Interviewer: The target is a nuclear transport factor 2 family protein: MLKQEVLDAALARADALRRRDGEQLRRLLHPQFRWVSHKGDHFDRDSYLKSNTEGQNTWHAQILEEPEITILGTAAVLTCTVKDDVSNSAGRRHYRMPMTQVWVHEGTWKLVAGHAGPLIESP

The starting nanobody, numbered sequentially along its chain, is: QLQLVESGGGLVQAGGSLRLSCTASGSYYSMGWFRQGPGKEREFVAYILWSDGKTFYADSVKGRFTISRDNAKNTLYLQMNSLKSEDTAVYYCAAYDLGPPSRYVWGKGTRVTVSS

Co-folded model of the target and the binder:
């Protein structure tokens, strides 16, 4: 049940990215949120929201493969491989990469930290 | 072991309606529908979260399709209205099974053909 709630929050985030839904993303992100992209770029909540709602990327899908979730009190660590289908000015690309997400429960589950990458070469 | 069984596919005229069902062998799964049209990759259609019932739809079906579930029966539904030829596909029920190992679980699929 708690693991399913964390997975549901992660799925809601992936859908919000696809729809460029800044309101839903903001609701899912902790005020102290930090993200590190596969390029090593660092984001806080505001810069993450701007990048993923006003940026060049168009997310067609993000699939979480083999998610594993560990519940530690009010925190949860989700690890997975993501499969991204993304378009930008260089065209449409399919990426796979490991991803770690740290969630905390403060009324609802909120993403407080995450790291994506490095990219895994697709066959 | 989670098992998913779809039903309700068939032949329908454009503009018509069809309802798909998917029965799960267990409870507490967020579930959704995917489809694969001729010569296309499998694509997302709709999803419903277990925890709060929030629904998500692909843009191509929003306003025409409605996902719902009956938790007492472990059954997921997809009501498809205003069907178009582009909706012709094999429709798959899917869920994340978080047991070890964690994995997507897919049904066998149910075929929907929309004729003009």
């Amino acid at each position: 049940m708690l693991k399913q709630e964390v997975l549901d929050a992660a799925l809601a985030r992936a859908d919000a990215l696809r729809r460029r839904d800044g309101e839903q993303l903001r609701r899912l992100l902790h005020p102290q949120f930090r993200w590190v992209s596969h390029k090593g770029d660092h984001f806080d909540r505001d810069s993450y929201l701007k990048s993923n709602t006003e940026g060049q990327n168009t997310w067609h899908a993000q699939i979480l493969e083999e998610p594993e979730i560990t519940i530690l009190g009010t925190a949860a660590v989700l690890t997975c491989t993501v499969k991204d289908d993304v378009s930008n000015s260089a065209g449409r690309r399919h990426y796979r990469m490991p991803m770690t997400q740290v969630w905390v429960h403060e009324g609802t589950w909120k993403l407080v930290a995450g790291h994506a990458g490095p990219l895994i070469e697709s066959p | 072991q989670l098992q998913l069984v779809e039903s309700g596919g068939g032949l329908v005229q454009a503009g018509g309606s069809l309802r798909l069902s998917c029965t799960a062998s267990g409870s507490y799964y967020s579930m959704g529908w995917f489809r694969q049209g001729p010569g296309k990759e499998r694509e997302f259609v709709a999803y419903i979260l277990w925890s709060d019932g929030k629904t998500f739809y692909a843009d191509s079906v929003k306003g025409r399709f409605t996902i719902s579930r009956d938790n007492a029966k472990n059954t997921l539904y997809l009501q498809m209205n205003s069907l178009k030829s582009e909706d012709t596909a094999v429709y798959y029920c899917a869920a994340y099974d978080l047991g070890p190992p964690s994995r997507y679980v897919w049904g066998k699929g149910t075929r929907v053909t929309v004729s003009s």

Designer: Every structure and binding outcome here is computed, not measured.

Interviewer: The first mutant combines W50Y and L98S. Binder Trp50 lies against target Met1 and Gln4 and makes a backbone hydrogen bond to Asp8, while binder Leu98 touches target Lys3, Gln4 and Leu7. What happens?

Designer: It ranks worse than the start, which remains the working design. No reliable pose emerges, so I can't separate the effects of shrinking these two side chains.

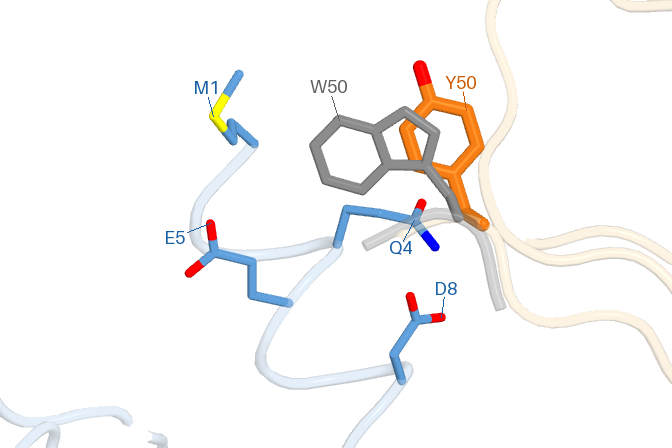
W50Y near target Met1, Gln4 and Asp8, with the old side chain gray, the new one orange and target residues blue. Each close-up shows one of several predicted models, with close polar atoms joined by dashes; the text follows the consensus of the predictions, so the two can differ.

Interviewer: What if L98S comes with Y28D instead? Binder Tyr28 only grazes target Gln4.

Designer: Computed binding goes up, and this becomes the working design. The pose shifts: Asp28 rests on target Met1, while Ser98 touches target Lys3, bonds to it through the backbone and hydrogen-bonds to Gln4. Binder Glu41 also gains a salt bridge with target Lys83. Small polar residues may suit the start of this helix, though neither mutation can take sole credit.

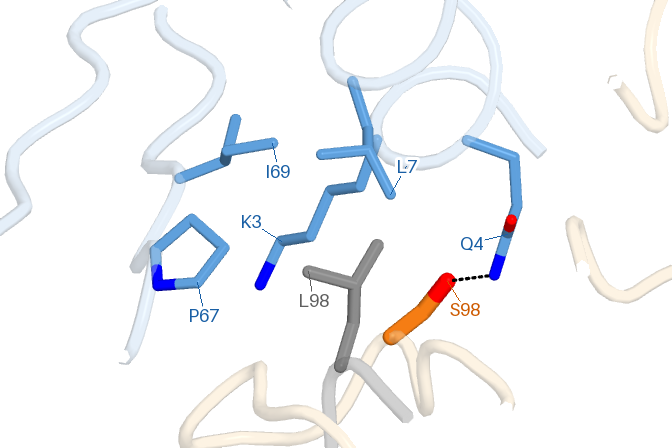
L98S among target Lys3, Gln4, Leu7, Pro67 and Ile69.

Interviewer: S98T adds a methyl group to that serine beside target Lys3 and Gln4. Does it matter?

Designer: The ranking is about the same, so Ser98 stays. Threonine keeps the contacts with target Lys3 and trades the Gln4 hydrogen bond for packing, possibly an even exchange.

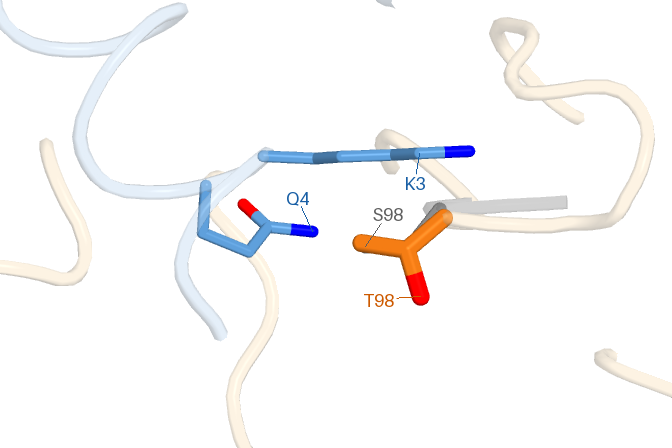
S98T beside target Lys3 and Gln4.

Interviewer: And D28F, replacing the aspartate that rests on target Met1?

Designer: That is predicted to bind far worse, and it can't be placed with confidence. A bulky ring may fit poorly here, or the negative charge may be missed near the target's amino terminus.

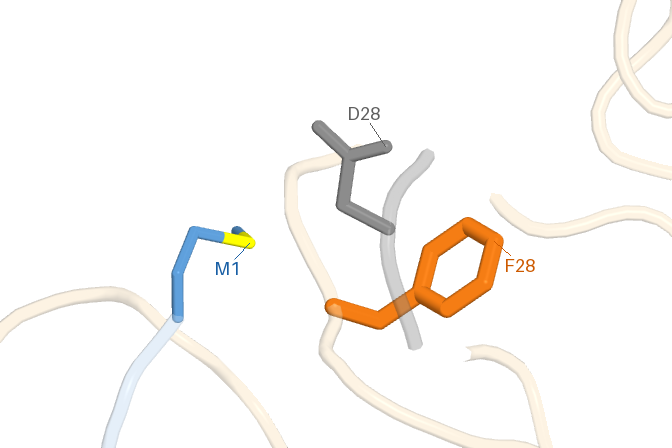
D28F near target Met1, with the mutant laid onto the working design's pose.

Interviewer: How does D28S do at the same contact?

Designer: It ranks worse, so Asp28 stays. Serine loses target Met1 and only brushes Gln4. Being small and polar seems insufficient, which suggests aspartate's charge or shape matters.

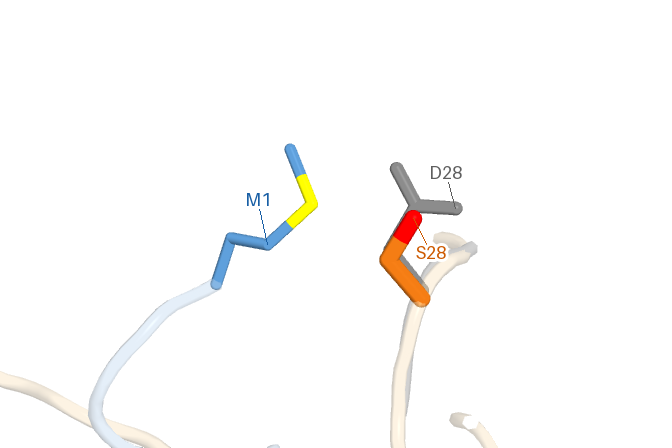
D28S near target Met1.

Interviewer: Next come Y29F and K54S. Binder Tyr29 hardly reaches target Gln4, and binder Lys54 sits near target Arg19.

Designer: This mutant is predicted to bind better, and both mutations enter the working design. Phe29 remains peripheral, Ser54 has no lasting target contact, and binder Trp50 gains packing on target Glu5. Removing repulsion between two positive charges is a plausible reason, but the mutations aren't separated.

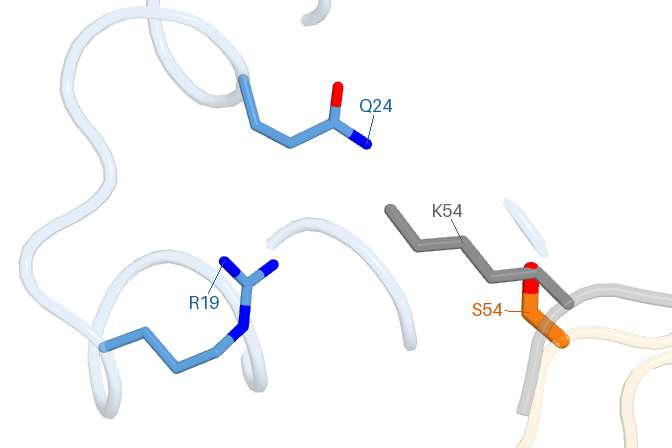
K54S with target Arg19 and Gln24.

Interviewer: What about F29T with S30Y? Binder Phe29 skims target Gln4, while binder Ser30 hydrogen-bonds to target Asp8 and, through its backbone, to Gln4.

Designer: Computed binding goes down sharply. Thr29 stays marginal, and Tyr30 lies against target Leu7 and Leu11 without either hydrogen bond. Binder Tyr96 and Ser98 also lose their bonds to target Gln4. The added hydrophobic contact probably can't repay the disrupted polar network.

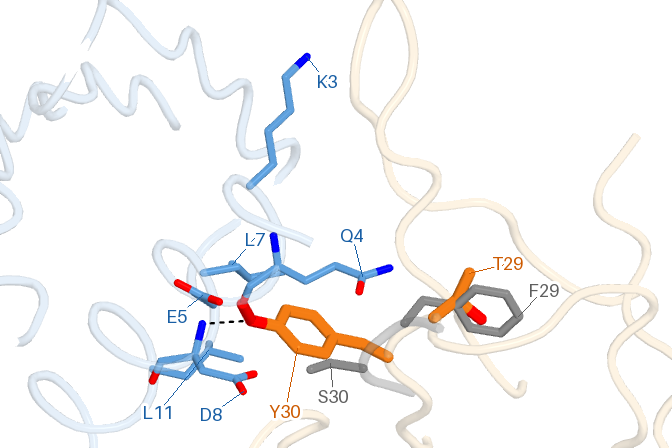
S30Y and F29T with target Gln4, Leu7, Asp8 and Leu11.

Interviewer: Suppose F29L is paired with P101N. The old binder residues just graze target Gln4 and Glu68, respectively.

Designer: That ranks far worse. Leu29 still hardly touches the target, Asn101 finds no steady partner, and binder Ser98 loses its hydrogen bonds to target Lys3 and Gln4. The mutated residues' own contacts don't explain so large a drop; perhaps the rigid proline holds its loop in shape.

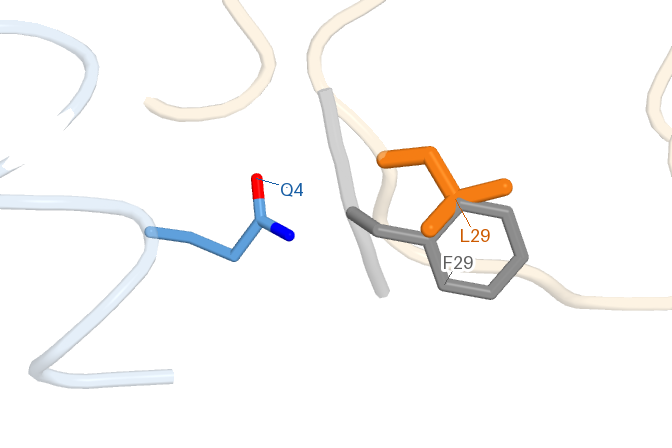
F29L near target Gln4.

Interviewer: F29Q with S30A again replaces the peripheral phenylalanine and the serine bonded to target Gln4 and Asp8. How does it fare?

Designer: It is predicted to bind worse. Neither new residue keeps a stable target contact, and binder Asp28 comes off target Met1. Alanine has no hydroxyl to offer target Asp8, a likely cost, though Gln29 may contribute.

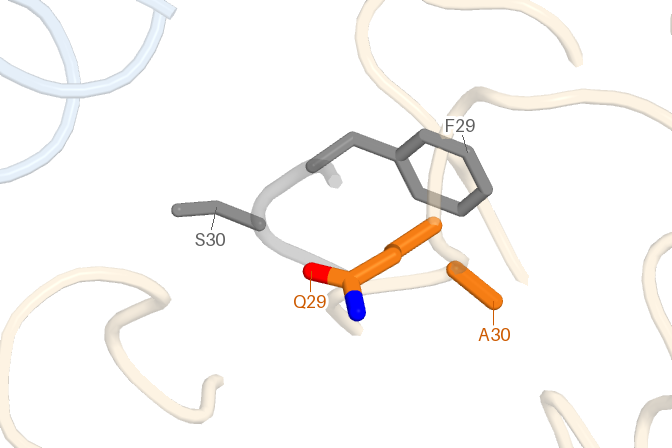
S30A and F29Q, with the old binder laid onto the new pose and no target residue close enough to draw.

Interviewer: Now Y47F and L49R. Binder Tyr47 and Leu49 both press against target Leu11, and Leu49 also meets target Asp8.

Designer: Computed binding goes down a long way, with no dependable pose. Arginine could in principle pair with target Asp8, but I suspect its charge and length are unwelcome against Leu11. Losing the tyrosine hydroxyl could matter too.

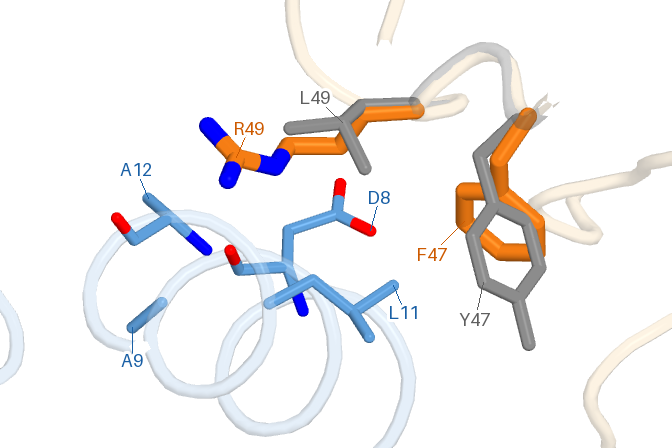
L49R and Y47F near target Asp8, Leu11 and Ala12, with the mutant laid onto the working design's pose.

Interviewer: Binder Ser102 hydrogen-bonds to the backbone of target Ile69. What does S102R do?

Designer: It ranks far worse, and its placement is uncertain. Arginine may be too long to reproduce that close backbone contact, and nearby target Lys3 could repel it.

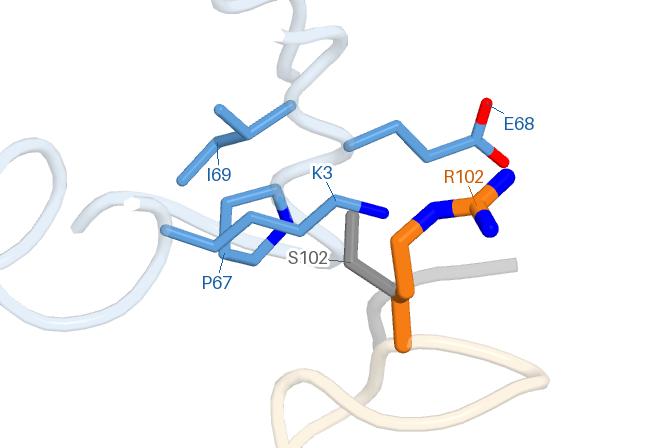
S102R with target Lys3, Pro67, Glu68 and Ile69.

Interviewer: And S51G? Binder Ser51 sits against target Asp8, hydrogen-bonding through both backbone and side chain.

Designer: The mutant is predicted to bind far worse, with no trustworthy pose to inspect. Glycine removes the hydroxyl and loosens the backbone, so it probably undermines both bonds.

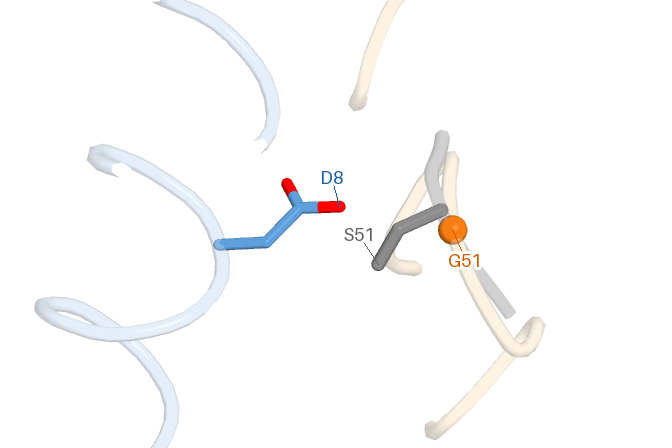
S51G beside target Asp8.

Interviewer: S30T returns to the serine bonded to target Gln4 and Asp8. What is the result?

Designer: It ranks better and becomes the working design. Thr30 keeps both hydrogen bonds and adds packing on target Leu7. Its extra methyl group apparently gains hydrophobic contact while the hydroxyl stays in place, a combination neither tyrosine nor alanine offers here.

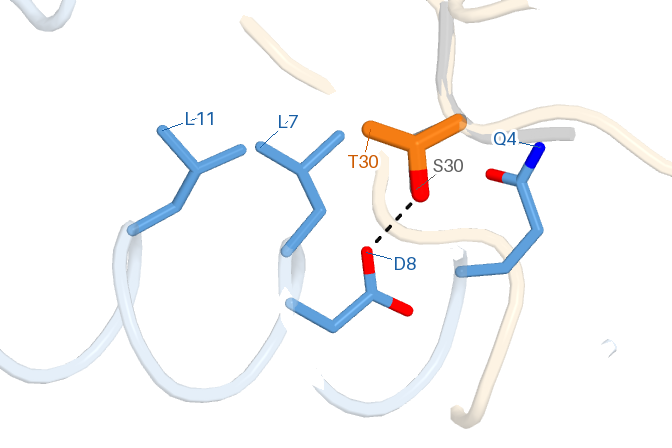
S30T among target Gln4, Leu7, Asp8 and Leu11.

Interviewer: How about Y47F with S51P, changing the tyrosine on target Leu11 and the serine that grips target Asp8?

Designer: Computed binding goes down steeply, and no convincing pose appears. Proline has neither a backbone NH nor a hydroxyl to donate to target Asp8, which makes it the likelier cause. Y47F's own effect remains unknown.

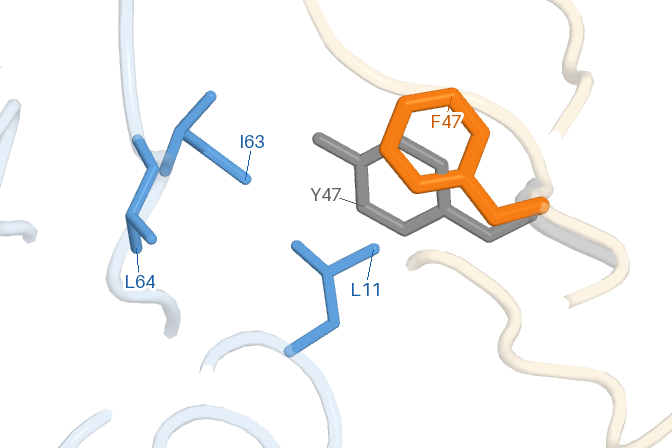
Y47F near target Leu11, Ile63 and Leu64, with the mutant laid onto the working design's pose.

Interviewer: Take S51Y with S102D. Those binder serines bond to target Asp8 and the Ile69 backbone, respectively.

Designer: The pair ranks far worse. Asp102 keeps the backbone bond and gains a salt bridge with target Lys3, but Tyr51 lacks the side-chain bond to target Asp8. Binder Thr30 also leaves target Leu7, and binder Tyr96 and Ser98 lose hydrogen bonds. Those losses seem to outweigh the new charge pair.

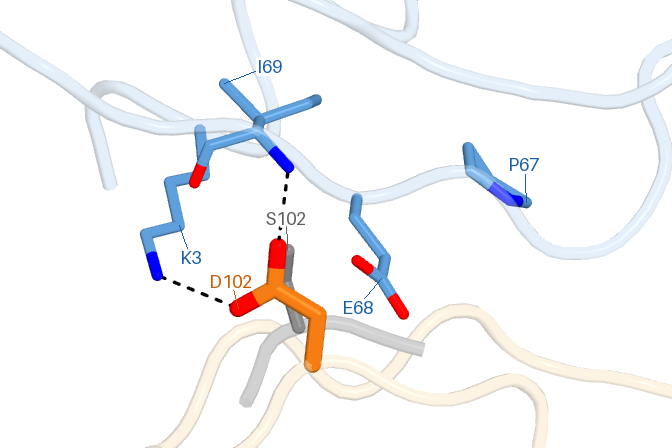
S102D with target Lys3, Pro67, Glu68 and Ile69.

Interviewer: What of D28P with S98R? Binder Asp28 touches target Met1, and binder Ser98 bonds to target Lys3 and Gln4.

Designer: It is predicted to bind far worse, so the working design stands. Neither new residue holds a target contact, and binder Thr30 loses target Gln4 and Leu7 while picking up Leu11. The binder appears to slip away from the start of the helix, and either mutation could be responsible.

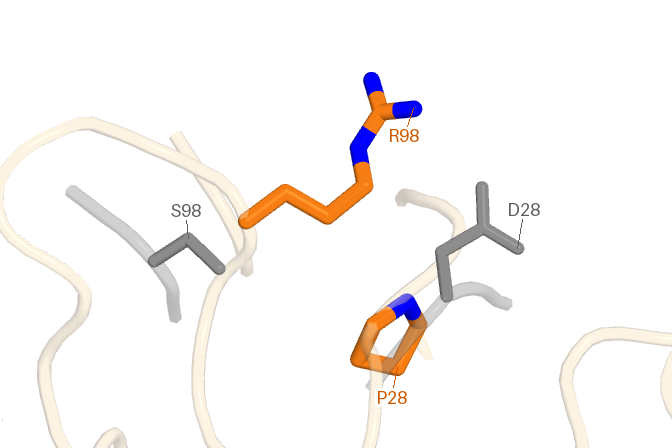
S98R and D28P, with the old binder laid onto the new pose and no target residue close enough to draw.

Interviewer: Which design comes out best overall?

Designer: The one carrying Y28D, Y29F, S30T, K54S and L98S. It ranks far better than the start, and its interface is confidently predicted: QLQLVESGGGLVQAGGSLRLSCTASGSDFTMGWFRQGPGKEREFVAYILWSDGSTFYADSVKGRFTISRDNAKNTLYLQMNSLKSEDTAVYYCAAYDSGPPSRYVWGKGTRVTVSS

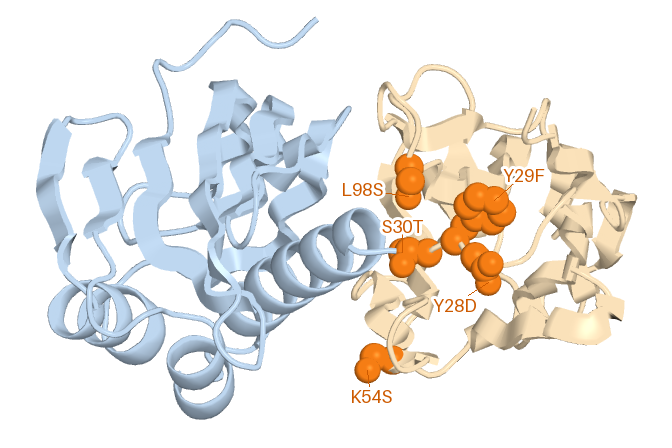
The whole final complex, with the target pale blue, the binder pale orange and side chains that differ from the start as orange spheres.

Interviewer: So what does this target want from a binder?

Designer: The predictions favor small hydroxyl side chains along the target helix bearing Lys3, Gln4 and Asp8: threonine at binder position 30, serine at 51, and serine or threonine at 98. They also favor binder Asp28 against target Met1 and binder Ser102 against the backbone of target Ile69.

Around these, the best model keeps larger side chains for packing. Binder Tyr47, Leu49 and Phe56 cover target Leu11, binder Trp50 covers target Met1 and Gln4, and binder Tyr96 meets target Leu7, Pro67 and Ile69. Binder Glu41 and Asp59 form salt bridges with target Lys83 and Arg18, and a neutral residue at binder position 54 may help near target Arg19.

The predictions disfavor phenylalanine at binder position 28, glycine at 51 and arginine at 102. With less certainty, since the mutations come in pairs, they argue against bulky residues at 30 and 51, proline at 28 or 51, arginine at 49 or 98, and replacing Pro101. Added packing looks most useful when the existing hydrogen bonds survive.